User: Which surface does this nanobody cover on its target, a PepSY domain-containing protein from Alphaproteobacteria?

Target: MTRTILTAAVFTLGATAALARPPENALPLSEILAAIEAEPNFGYFDEIDWDNDDGGHWDIEYYLTDGTEVNIEVDPVTGERR

Starting nanobody: EVQLVESGGGVVQPGGSLRLSCAASGSISRIYEMAWYRQAPGKQRELVALIGNGRYIFSADSVKGRFTISRVNAKDTVYLQMNSLRPEDTALYYCYMFVESSGSYRAYWGQGTLVTVSS

Structure prediction before any mutation:
Amino acid sequence: MTRTILTAAVFTLGATAALARPPENALPLSEILAAIEAEPNFGYFDEIDWDNDDGGHWDIEYYLTDGTEVNIEVDPVTGERR
Amino acid sequence: EVQLVESGGGVVQPGGSLRLSCAASGSISRIYEMAWYRQAPGKQRELVALIGNGRYIFSADSVKGRFTISRVNAKDTVYLQMNSLRPEDTALYYCYMFVESSGSYRAYWGQGTLVTVSS
Repeated sequence: MTRTILTAAVFTLGATAALARPPENALPLSEILAAIEAEPNFGYFDEIDWDNDDGGHWDIEYYLTDGTEVNIEVDPVTGERR
Repeated sequence: EVQLVESGGGVVQPGGSLRLSCAASGSISRIYEMAWYRQAPGKQRELVALIGNGRYIFSADSVKGRFTISRVNAKDTVYLQMNSLRPEDTALYYCYMFVESSGSYRAYWGQGTLVTVSS
């Protein structure tokens, strides 16, 4: 009987993502995080990831002290939010 | 992969003290931030204290003067010294670290350690 349902499209997501890194002239990530932490109602970071799409950027998800979820994309070279 | 292991929770009387510890293990290139968060029943998770890369130390107003965060980089370990504990400090306390590991930059959380302050 029957079919194998192993349609694991192993997107080589991991392997490709392992090669995708911020450029050499990027700001230290610690500096980018410090700017966000300085916000008066900053709560905590939840997920932070490097996204190689659209020329590369930080995807940063964090929560404010009132529980509001904030999602931003940050340019690694300038530190500017998109 | 990176794992955080917390310890030091327990039951204590008001005015008592506890010291929480949390150690990171795994393939770690750099730890950018370490923190303690807590969540009391029916409440949202809140930042208690944070020690960031460089010079940032933060403590919530509700714990200022009573709780002290510290880190030992050689052990990839963060501590929370909790003094003058009050019933309102009762919560599940979570360790947090932001870690660079094998080209990944991710936040990691412990499973939590329970602190109960009962009169």

Reply: The site spans the target's helical residues L29, S30, L33 and E37, strand residues G43 to W50 and W58, and nearby loops. Every structure and binding effect here is a computational prediction rather than a measurement. Numbering runs sequentially along each chain, without an antibody scheme.

User: The starting binder has no reliable pose, so Y56 in CDR2 has no known contacts. Would I regret ordering Y56R?

Reply: No, predicted binding improves, making this the best design so far. R56 grazes target E37, where a positive charge plausibly helps.

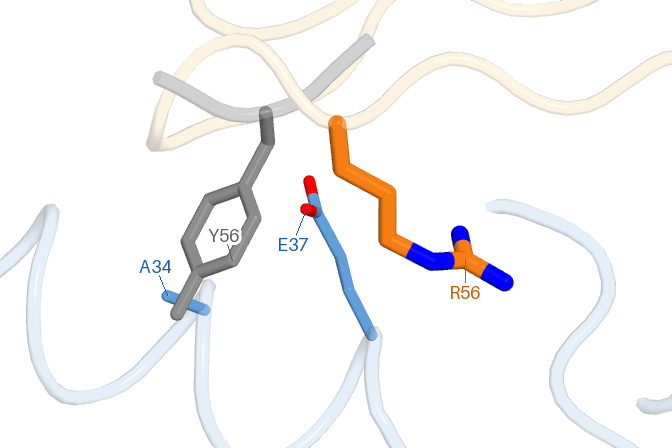
Y56R near target A34 and E37, with the old side chain gray, the new one orange and target residues blue. Dashes in these pictures mark polar contacts in a single prediction; a bond that most other predictions lack is treated as absent in the text.

User: Binder Y32 in CDR1 rests on target L29, S30 and L33. Say what Y32R does to the interaction.

Reply: It loosens the modelled interaction, leaving no dependable pose. This largely hydrophobic helix face probably prefers a ring to a charge.

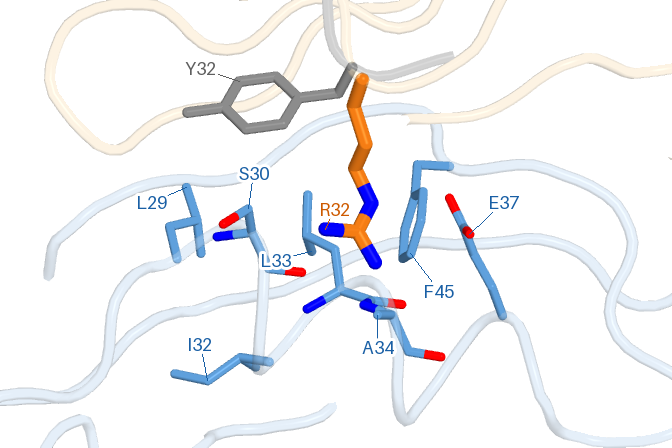
Y32R overlaid on the earlier pose, near target L29, S30 and L33.

User: Binder R30 and G52 skim target S30 and E37, respectively. Binder N53 contacts target A34 and hydrogen-bonds to E37, while binder F98 lies against target F45 through I48. Does R30L+G52H+N53V+F98K improve affinity?

Reply: No, predicted affinity drops sharply, and the pose becomes uncertain. Lost hydrogen bonds or a lysine among hydrophobic residues could be responsible, but the substitutions can't be separated.

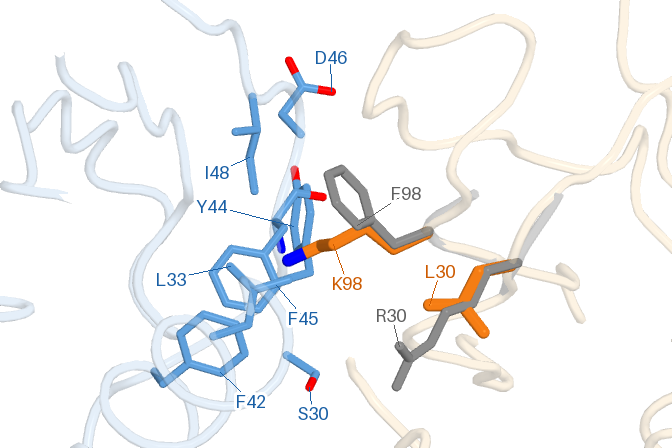
F98K and R30L overlaid on the earlier pose, near target S30, F45 and I48.

User: Would N53R alone, replacing that hydrogen-bonding partner of target E37, make the binder better?

Reply: Probably not; it looks far worse, with no convincing pose predicted. Arginine complements the charge, but may be too long to reproduce asparagine's close fit.

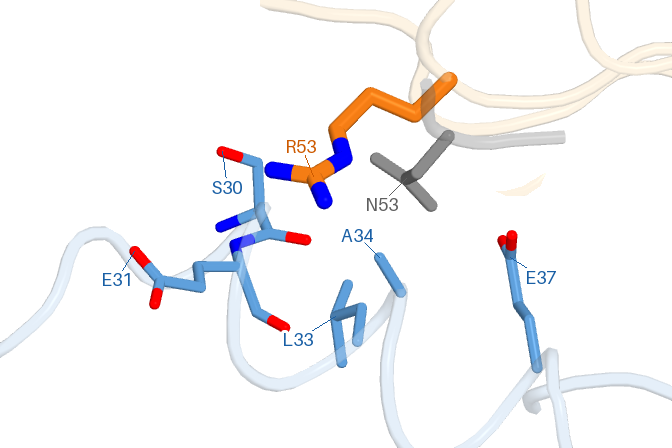
N53R overlaid on the earlier pose, near target A34 and E37.

User: Binder E33 in CDR1 touches target F42 and F45 and sits near the like-charged E37. What happens with E33H?

Reply: Predicted binding gets much weaker, and no settled pose emerges. Removing a repulsion might be expected to help, so the contacts don't explain this.

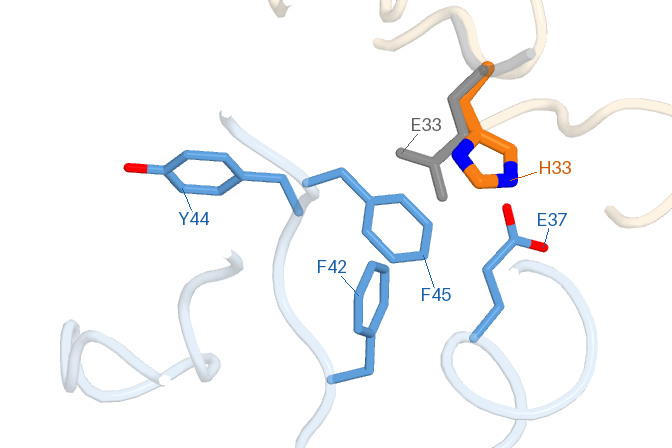
E33H overlaid on the earlier pose, near target E37, F42 and F45.

User: Binder Y105 in CDR3 nestles against target L29, I48 and W58, pairing its backbone with I48. Would I regret Y105K?

Reply: Probably; computed binding gets far worse, without a trustworthy pose. Lysine likely brings a poorly tolerated charge into a hydrophobic patch that the ring covers well.

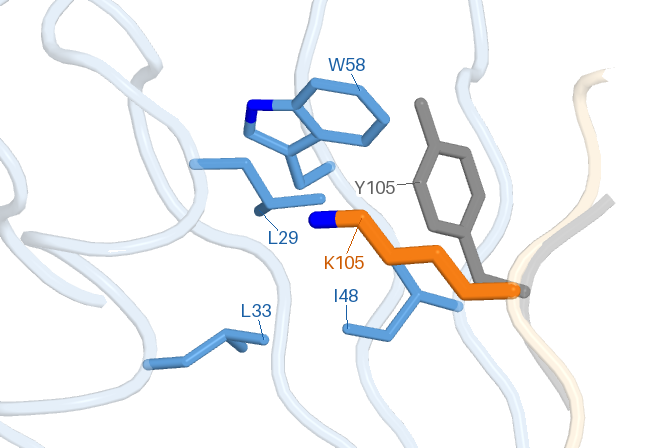
Y105K overlaid on the earlier pose, near target L29, I48 and W58.

User: Binder F98 in CDR3 spans target F45 through I48. Say what F98L does to the interaction.

Reply: It greatly tightens the predicted interaction and joins Y56R in the best design so far. The pose shifts, and L98 contacts only target F45. Binder R56 gains a salt bridge to target E37 and binder S104 a hydrogen bond to target D49, while binder E33 leaves target F45. The smaller side chain may let the whole binder seat better.

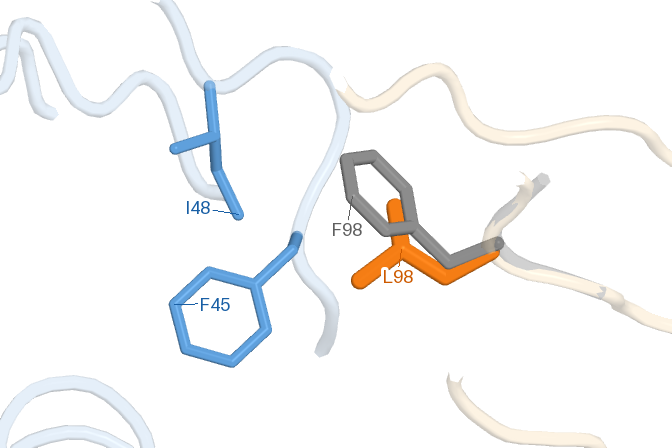
F98L near target F45 and I48, with the old binder overlaid on the new pose.

User: Binder S29 and S101 make no lasting contact, G103 brushes target I48, W50 and W58, and Y105 still occupies its hydrophobic patch. Does S29F+S101Y+G103V+Y105F improve affinity?

Reply: Yes, predicted affinity improves, and all four enter the best design so far. The pose shifts again. V103 meets target R21 and W50, pairing backbones with W50. F105 keeps target L29 and I48, backbone bond included, but loses W58. Binder S104 now touches target D49 without a hydrogen bond, and F29 and Y101 make no steady contact. Longer strand pairing may help, though no substitution can be credited individually.

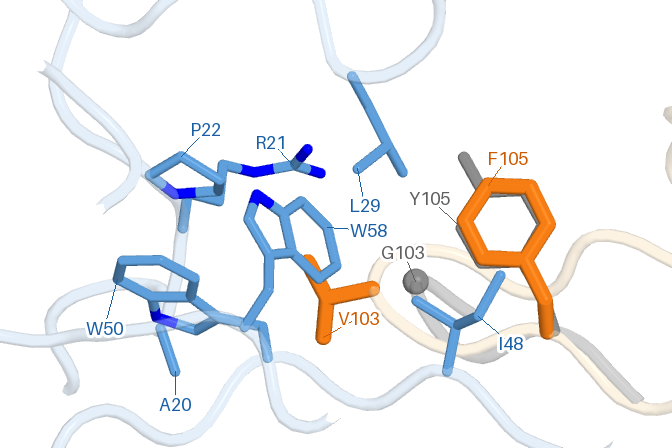
Y105F and G103V near target R21, L29, I48 and W50.

User: Binder R56 bridges to target E37, L98 touches target F45, S102 grazes target R21, and F105 covers target L29 and I48. Would R56P+L98K+S102A+F105L make the binder better?

Reply: Probably not; the prediction is far worse, with no reliable pose. Losing the salt bridge, putting charge at position 98 and removing a ring could each contribute.

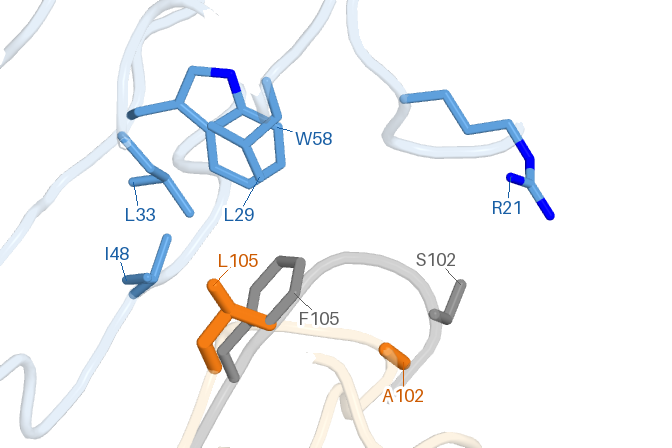
F105L and S102A overlaid on the earlier pose, near target R21, L29 and I48.

User: Binder Y96 in CDR3 leans on target Y44 and hydrogen-bonds to the backbone of F45. What happens with Y96L?

Reply: Modelled binding gets much weaker. L96 only brushes target Y44 and lacks the hydrogen bond. New contacts from binder Y32, Y37 and F105 to target S30, G43 and W58, respectively, apparently can't compensate.

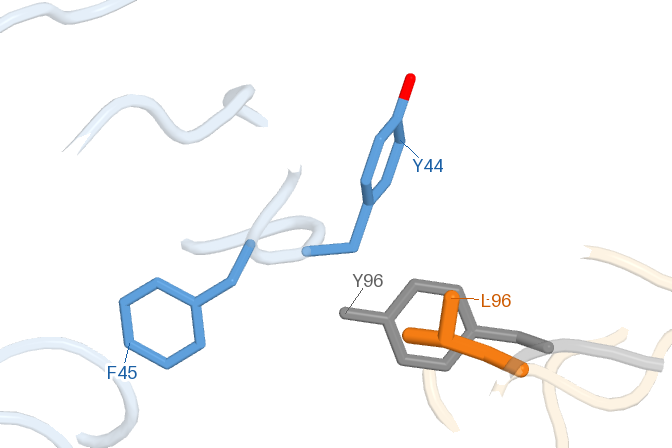
Y96L near target Y44 and F45.

User: Would I regret Y96V, replacing that same tyrosine?

Reply: Probably; predicted binding is far worse here too. V96 makes no stable contact. Both mutants suggest that this position needs tyrosine's reach, its hydroxyl, or both.

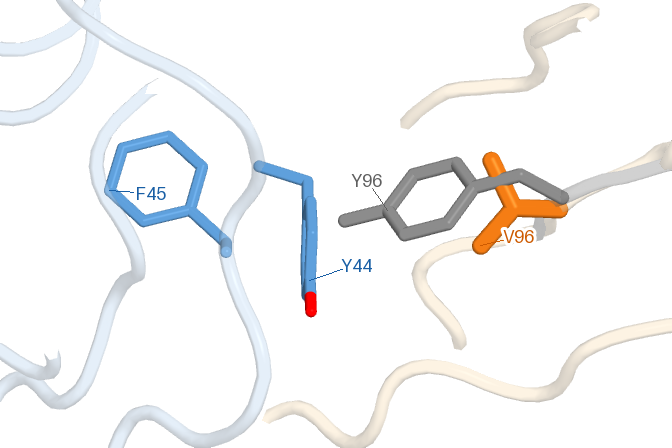
Y96V near target Y44 and F45.

User: Binder S104 in CDR3 sits against target D49. Say what S104Y does to the interaction.

Reply: It loosens the computed interaction. Y104 still touches target D49, so the contacts give no clear reason; the ring may add bulk without a useful partner.

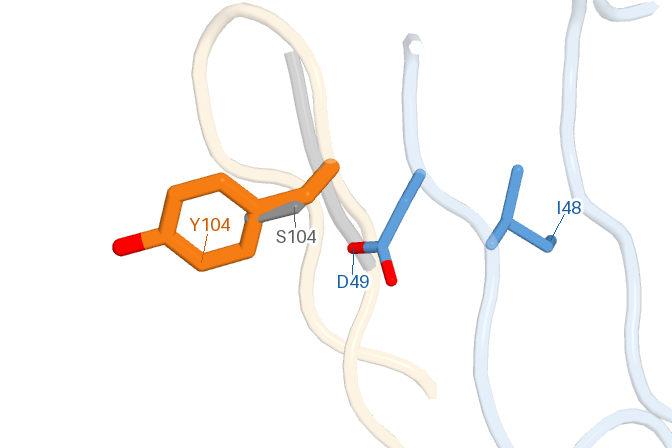
S104Y near target I48 and D49.

User: Binder S102 in CDR3 just reaches target R21. Does S102A alone improve affinity?

Reply: No, predicted affinity is about steady, so the serine stays. A102 loses that faint contact, which probably contributes little.

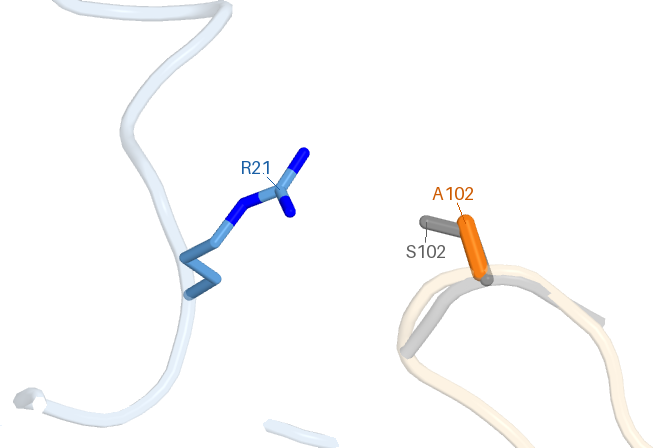
S102A near target R21.

User: Binder L50 in CDR2 lightly touches target E37. Would L50Y make the binder better?

Reply: Probably not; it looks much worse in the prediction. Y50 also only skims target E37, so the contacts don't account for the drop.

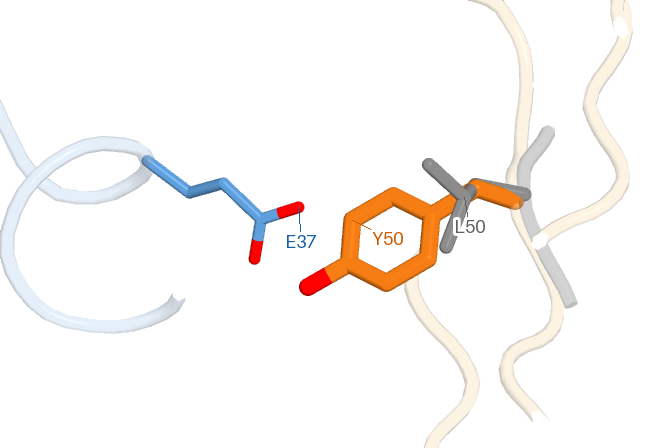
L50Y near target E37.

User: Binder F105 covers target L29 and I48 and pairs backbones with I48. What happens with F105I?

Reply: Predicted binding gets weaker. I105 keeps those contacts, and binder S104 trades packing for a hydrogen bond with target D49. A flat ring probably fills the patch better than a branched chain.

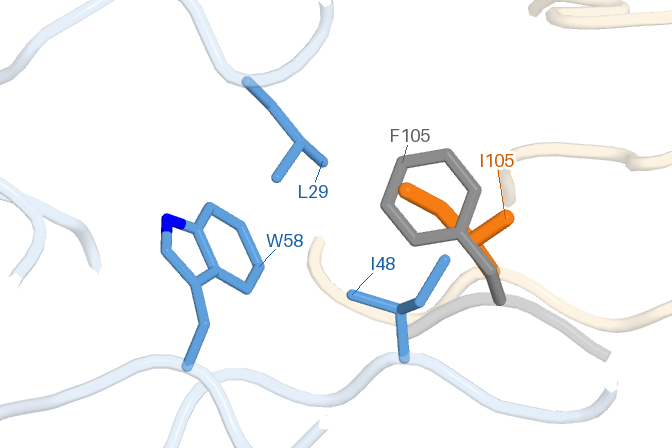
F105I near target L29, I48 and W58.

User: Would I regret L50E, replacing the binder leucine beside target E37?

Reply: Probably; modelled binding gets far worse. E50 puts a negative charge near target E37. Repulsion may contribute, but uncharged tyrosine also fares badly, so leucine's size and shape may matter too.

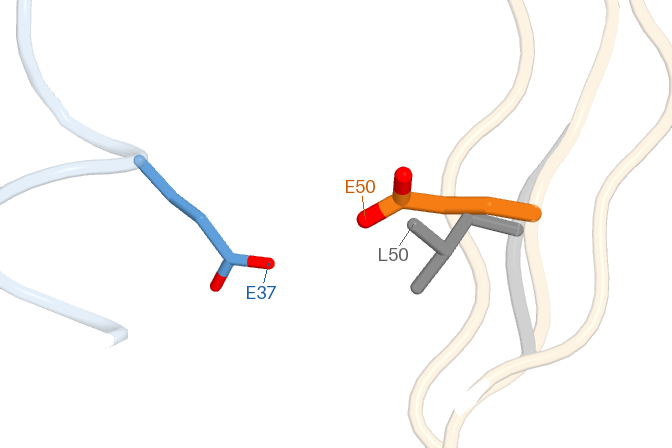
L50E near target E37.

User: Which design comes out best, and what does this target want?

Reply: The best is S29F+Y56R+F98L+S101Y+G103V+Y105F, with a confidently modelled interface and far better predicted binding than the start.

Final nanobody: EVQLVESGGGVVQPGGSLRLSCAASGSIFRIYEMAWYRQAPGKQRELVALIGNGRRIFSADSVKGRFTISRVNAKDTVYLQMNSLRPEDTALYYCYMLVEYSVSFRAYWGQGTLVTVSS

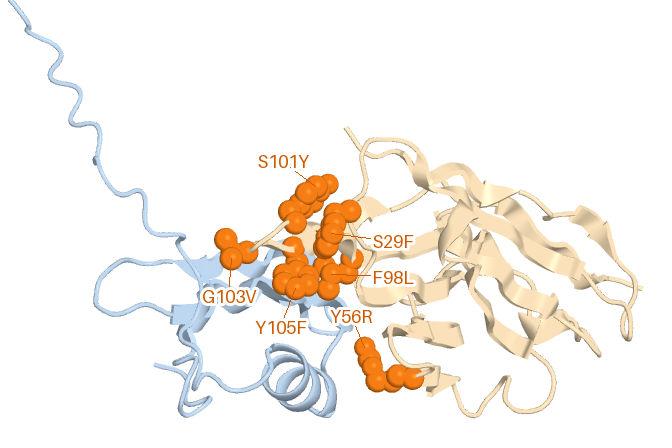
The final complex, with the target pale blue, the binder pale orange and side chains that differ from the start as orange spheres.

The predictions favor a CDR3 running along the target's strand, with backbone hydrogen bonds from binder V103, F105 and A107 to target W50, I48 and D46, respectively. They favor tyrosine at binder 96 for target Y44 and F45, leucine at 98 against target F45, and an aromatic ring at 105 over target L29 and I48. Binder Y32 covers the helix, while framework Y37 and W109 flank target Y44, though those two are never varied. Binder R56 and R106 supply salt bridges to target E37 and D49.

On the binder, the predictions favor keeping E33, L50, N53 and a small residue at 104, while position 102 tolerates alanine. They argue against positive charge at 32 or 105, aliphatic replacements at 96 or 105, and assuming that any arginine near target E37 will help.